User: A phenylalanine on a target helix sits amid the side chains of this nanobody. The target is an HMA domain-containing protein from Bacteroidia.

Target sequence: MKKIITLFAVIALSTGIGFAQKQQKKEKKQEVIEFTLNEEICQNCKRKIDNNIAFEKGVTGITYGKDGSTVQIRYRTDRTDPEKLQLAFEKVKLEVVEAKPIEQPAKKK

Starting nanobody: QLQLVESGGGLVQAGGSMRLSCAASRNIINFKFGWHRQAPGKQRELVAKITGTIPDYADSVKGRFTISRDNTKNTVYLQMNSLKVEDTAVYYCLAFDHTERRVYWGQGTQVTVSS

Folding the sequences together gives this model.
């Protein structure tokens, strides 16, 4: 009779571990935010952005717009967000006056 | 496309030294480099970067860690001295490609500092 109680505890522990292992990881999603700055993005501004923003947590790409005042930041949504990225620009004394999400092409059907 | 392969990680006693290497699959002259780390249960943090000739470091590693690059060997290094248990993490090499405008990451190498 006393040995039956001991067997019960082992089963409960195994069940908990199995459940945690089956939890699916969220896919790493990337988005693009387009920032418009309050001035034309000169070569010095590009250097500041490339040397600092490229190393911000979650940043995966930096592309300058042809209009001379915009920059698109590709980023991991599980690592950062547009508000944190805007703060990173402010830290290097670049004022963001507009932020626009850029819709990415959908994956093939 | 750039492939980055880290090596040199492992087990080391506190107070010891270790050198990480990050080998790139092609010429690195136009790349900017850095190291991140992720300790258990923590977010990734930038540890060091070298975007020109002047490196920059997180406050927690200043004076103990040194980032360097050898363009002739297409390799970036992280020299870690006076290691502490809190330096235990997976260390990731990253590169920013000035031409393609993309950030590339290595697979990571485990560094474990025992007391």

How do they meet?

Model: That residue is target F55, surrounded by binder K32, L46, K49, T51 and L94. Nearby, the binder's CDR3 loop pairs its backbone with a target strand at T60 and I62. Numbering is sequential along each chain, not an antibody scheme. Every structure and outcome here comes from computation, not from an assay.

User: Does the K49Q, L94I mutant bind more strongly or more poorly than the start?

Model: Far more poorly, by prediction. Binder K49, in CDR2, hydrogen-bonds to target N52 and the backbone of N51, and both it and CDR3 residue L94 lie against target F55. The mutant has no reliable bound structure, and the effects of its mutations cannot be separated.

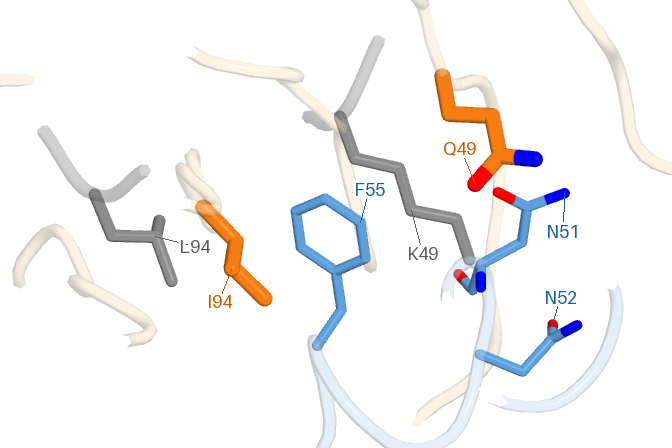
K49Q and L94I beside target N51, N52 and F55, with old side chains gray, new ones orange and target residues blue. Only one of the repeated predictions is pictured each time, with dashes for its possible hydrogen bonds; the text follows the consensus of the predictions, so the two can differ.

User: What's the likely effect of F96V with R102S?

Model: Likely a large loss in binding. In CDR3, F96 covers target D50 and A54, while R102 sits near the similarly charged target R74. The mutant cannot be placed with confidence. Losing the aromatic ring may outweigh any relief from repulsion, but neither mutation is isolated.

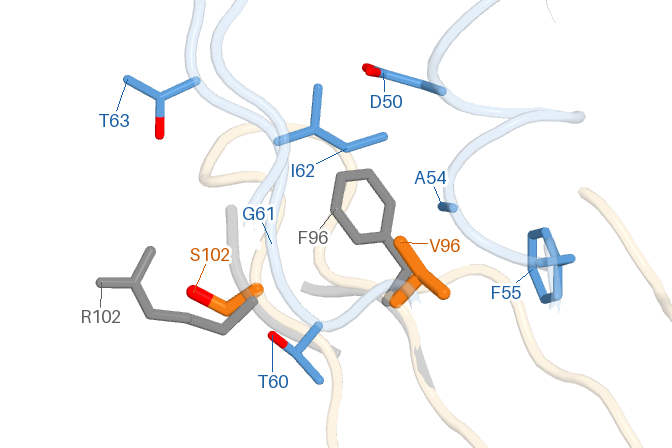
F96V and R102S laid onto the earlier pose, near target D50, A54 and T60 to T63.

User: Determine whether the F31I, I54V mutant retains, exceeds or falls short of the starting binding.

Model: It is predicted to exceed it and becomes the running best, so both mutations carry forward. Neither binder position 31, in CDR1, nor 54, in CDR2, touches the target consistently before or after. The contacts don't explain the gain, though an effect on loop shape is possible.

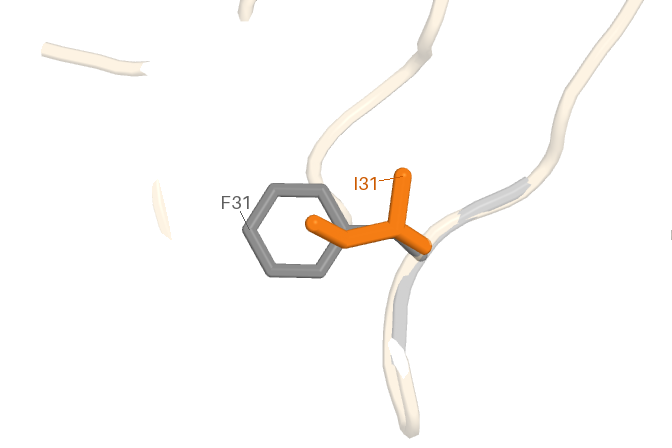
F31I, with no target residue close enough to be drawn.

User: In short, what is the expected effect of V103M?

Model: It is expected to diminish binding sharply. Binder V103, in CDR3, nestles against target A54, V59 and T60 and shares a backbone hydrogen bond with T60. Methionine yields no dependable pose. A short, branched side chain probably suits this strand pairing better than a long, flexible one.

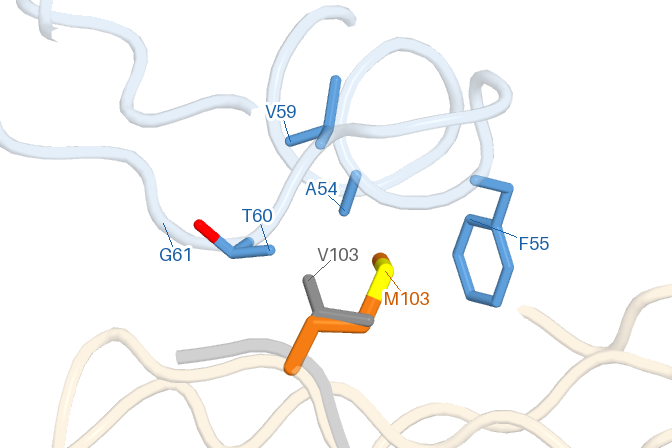
V103M laid onto the earlier pose, near target A54, V59 and T60.

User: Does G34Y change how firmly the target is held?

Model: Yes, the predicted hold is much less firm. Binder G34, in CDR1, only grazes target F55, and with tyrosine no clear complex emerges. Glycine has no side chain, so it may be leaving room that the target's ring needs.

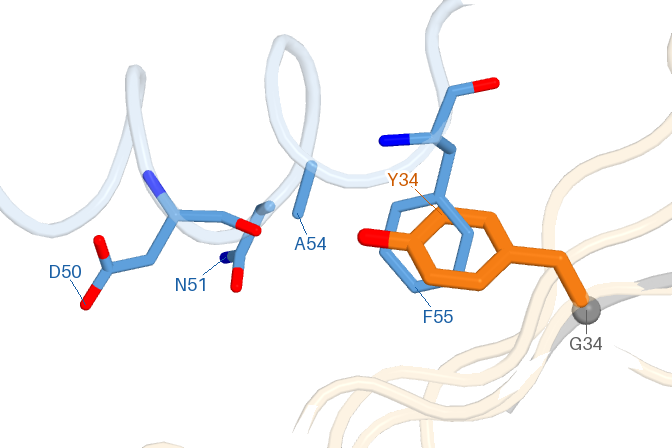
G34Y laid onto the earlier pose, near target D50, N51, A54 and F55.

User: Does R101V bind more strongly or more poorly than the running best?

Model: Far more poorly, as modelled. Binder R101, in CDR3, forms a salt bridge with target D50, hydrogen-bonds to the I62 backbone and leans on Y64. The mutant's placement is uncertain. Valine could in principle keep the backbone pairing, but it lacks arginine's charge and reach.

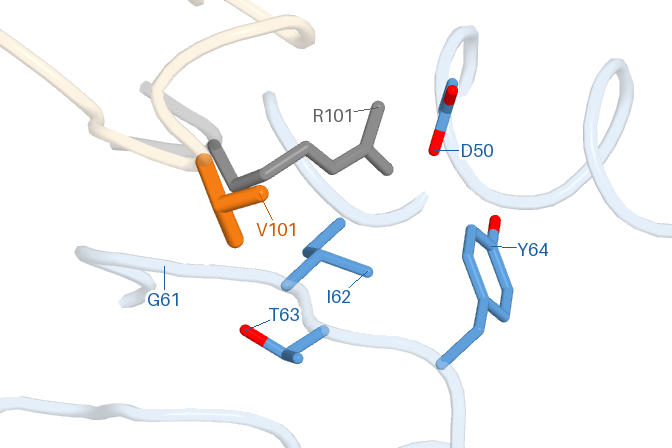
R101V laid onto the earlier pose, near target D50, I62 and Y64.

User: What's the likely effect of T51S with L94A?

Model: Likely a large loss in binding. Binder T51, in CDR2, rests against target N51 and F55, and binder L94 also meets that ring. Both mutations remove carbon from around it, and no trustworthy pose remains. Poorer packing is plausible, but this pair doesn't show what serine alone does.

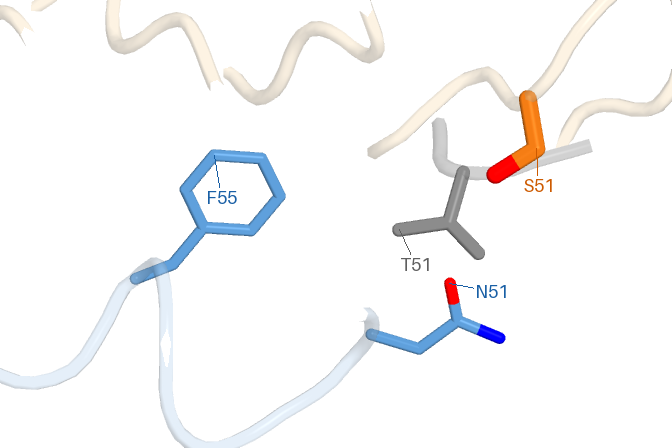
T51S beside target N51 and F55.

User: Does R101F retain, exceed or fall short of the running best's binding?

Model: It falls far short in the prediction, with no settled pose. Phenylalanine offers bulk that might meet target Y64, but no charge for D50 and no side-chain hydrogen bond for the I62 backbone. Together with R101V, this suggests that hydrophobic surface cannot replace arginine's polar end.

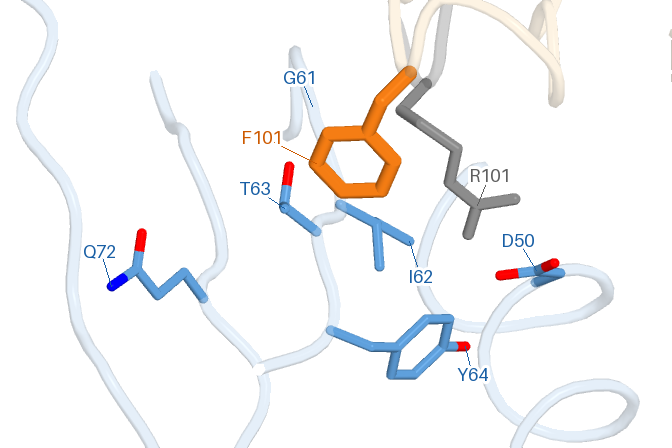
R101F laid onto the earlier pose, near target D50, I62, Y64 and Q72.

User: What is the expected effect of L94A alone?

Model: It is expected to diminish binding greatly, and the complex becomes uncertain. Trimming leucine to a methyl group probably leaves a gap beside target F55. In this background, L94A is enough to give a large loss without T51S.

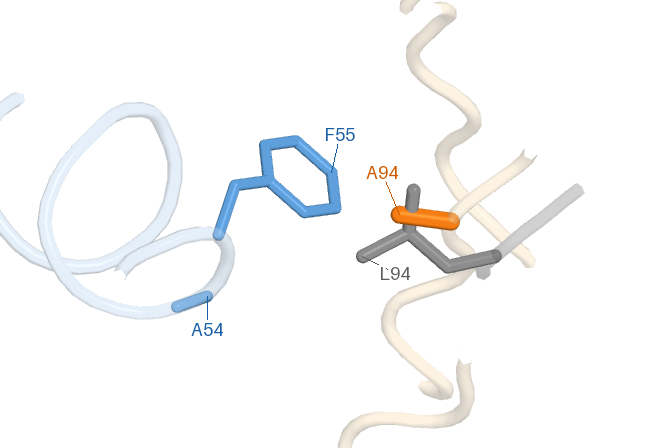
L94A beside target A54 and F55.

User: I'm curious whether K49T changes how firmly the target is held.

Model: Yes, the computed hold is far weaker, and no convincing pose is found. Threonine can form hydrogen bonds, but is probably too short to reach target N52 and the N51 backbone while lying along F55 as lysine does.

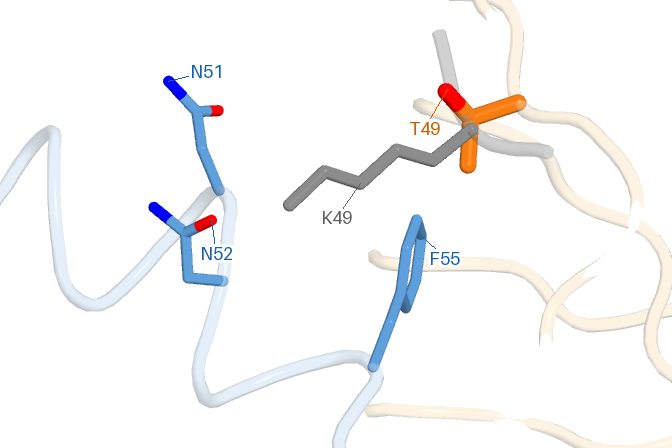
K49T beside target N51, N52 and F55.

User: Does the G34R, V103A mutant bind more strongly or more poorly than the running best?

Model: Far more poorly, by prediction, with no reliable arrangement. Arginine may crowd target F55 where glycine left space, while alanine offers less surface than valine to target A54, V59 and T60. Either or both could be responsible.

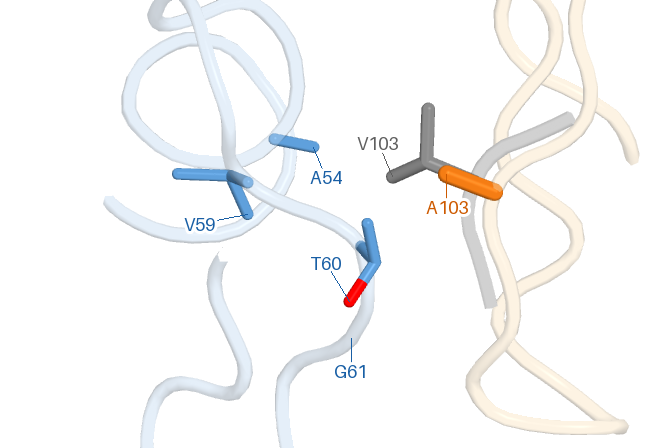
V103A laid onto the earlier pose, near target A54, V59, T60 and G61.

User: What's the likely effect of T51V?

Model: Likely a loss in binding. Valine keeps threonine's contact with target N51 but loses the one with F55. The side chains are similar in size, so the hydroxyl may help position this part of CDR2 beside the polar asparagine.

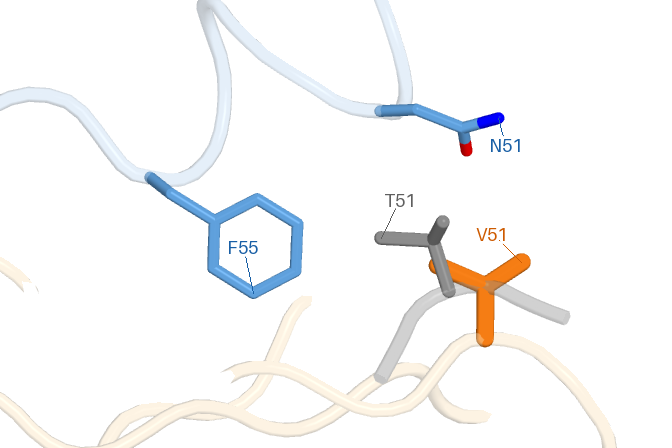
T51V beside target N51 and F55.

User: Determine whether K32S retains, exceeds or falls short of the running best's binding.

Model: It is predicted to exceed it by a wide margin, so K32S joins F31I and I54V in the running best. This CDR1 position touches target F55 both before and after, so the contacts don't explain the gain. Perhaps a small, neutral side chain fits beside the ring more easily than a long, charged one.

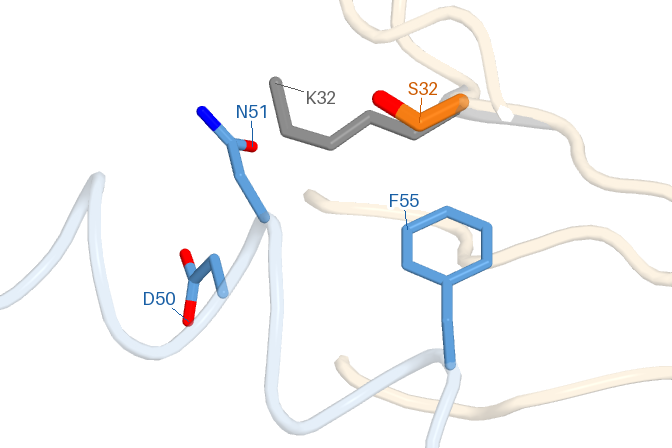
K32S beside target D50, N51 and F55.

User: Briefly, what is the expected effect of K49L?

Model: It is expected to diminish binding greatly. Leucine touches target N51 and F55 but loses lysine's hydrogen bonds, and binder L46 and T51 come away from F55. New contacts appear: binder T51 and H98 hydrogen-bond to target N51 and D50 respectively, and binder F96 reaches F55. They apparently cannot make up for what lysine provides.

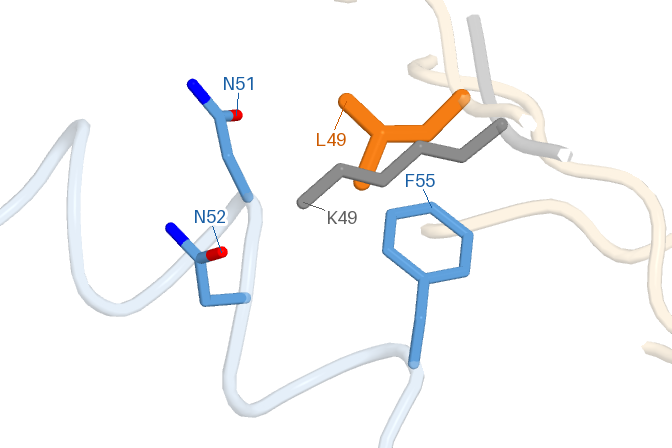
K49L beside target N51, N52 and F55.

User: Does K49E change how firmly the target is held?

Model: Yes, the modelled hold is much weaker, with no well-defined complex. Lysine can donate a hydrogen bond to the backbone carbonyl of target N51, whereas negatively charged glutamate cannot. Taken with glutamine, threonine and leucine, this points to a need for a long, positively charged donor.

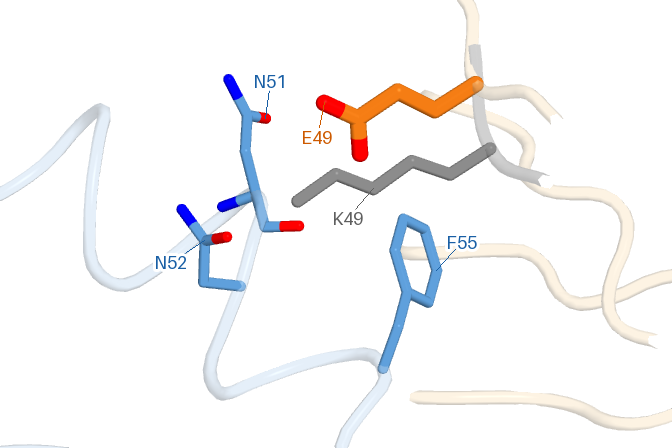
K49E beside target N51, N52 and F55.

User: Does T51H bind more strongly or more poorly than the running best?

Model: More poorly, as computed. Histidine still meets target N51, but both it and binder S32 are now out of contact with target F55. Valine also lost touch with that ring, so threonine's combination of compactness and polarity seems to fit better than either.

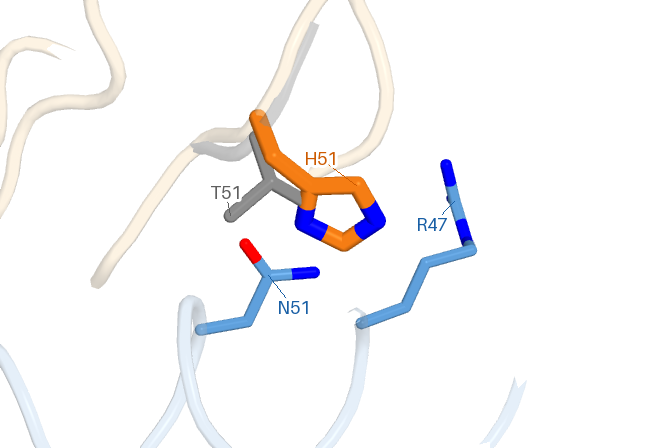
T51H near target R47 and N51, with the old binder laid onto the new pose.

User: What's the likely effect of V103W?

Model: Likely a large loss in binding. In the running best, valine fits against target V59 and T60 and pairs with the T60 backbone. Tryptophan gives no credible pose. As with methionine, the extra bulk may push the paired backbones apart.

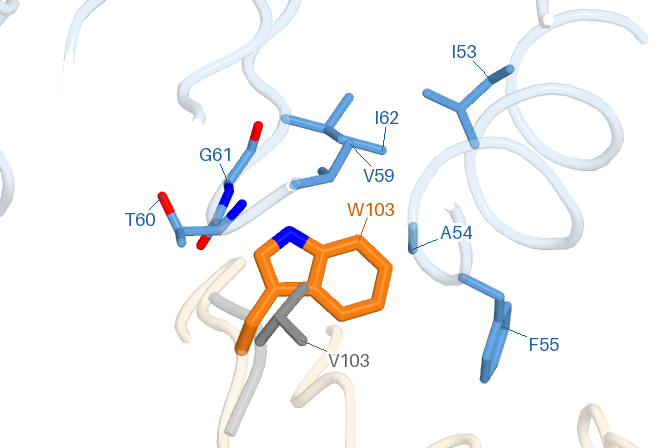
V103W laid onto the earlier pose, near target I53 to F55 and V59 to I62.

User: Does the L94A, R102D mutant retain, exceed or fall short of the running best's binding?

Model: It roughly retains it in the prediction, and neither mutation carries forward. Binder D102 replaces a like-charge pairing with a salt bridge to target R74, and A94 still touches target F55. Binder H36 and F96 gain contact with that ring as T51 loses it, and F96 also reaches target I62.

The salt bridge and repacking may offset the smaller side chain. However, the earlier L94A mutants lacked K32S, so the tolerance cannot be credited to R102D alone.

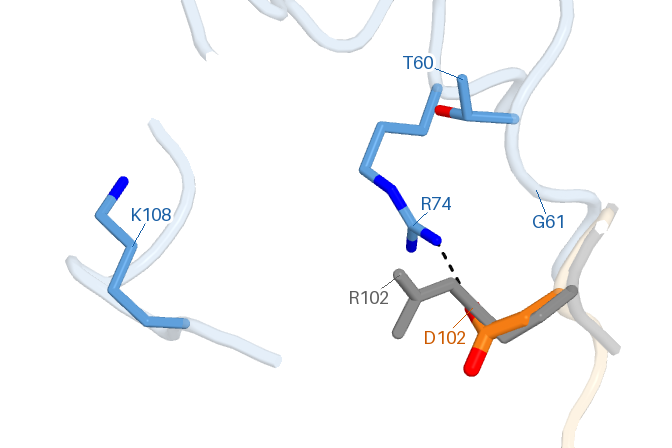
R102D beside target T60, G61, R74 and K108.

User: Which design is best overall?

Model: The one carrying F31I, K32S and I54V, which is predicted to bind far better than the start and has a confidently modelled interface.

Its sequence: QLQLVESGGGLVQAGGSMRLSCAASRNIINISFGWHRQAPGKQRELVAKITGTVPDYADSVKGRFTISRDNTKNTVYLQMNSLKVEDTAVYYCLAFDHTERRVYWGQGTQVTVSS

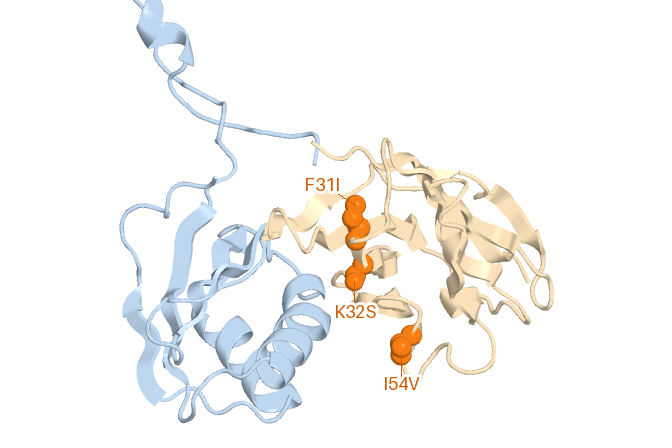
The final complex, with the target pale blue, the binder pale orange and the side chains of F31I, K32S and I54V as orange spheres.

User: What does this target want from a binder?

Model: The predictions favor a close but uncrowded fit around target F55. On the binder, that means hydrophobic L46 and L94, compact and polar T51, serine over lysine at 32, and glycine at 34. K49 supplies a long side chain that lies along the ring and hydrogen-bonds to target N51 and N52. Away from the contacts, binder I31 and V54 are favored as a pair.

In CDR3, they favor R101 for its salt bridge to target D50 and its bonding to the I62 backbone, and a small, branched V103 against target V59 and T60. Aromatic F96 over the target helix looks worth keeping, and an acid at binder 102 can pair with target R74, though neither position is changed in isolation.

They disfavor bulk at binder 34 or 103, hydrophobic replacements for R101, shorter neutral or acidic replacements for K49, and valine or histidine at 51. Shrinking L94 is also risky, and is tolerated only in the mutant that carries both S32 and D102.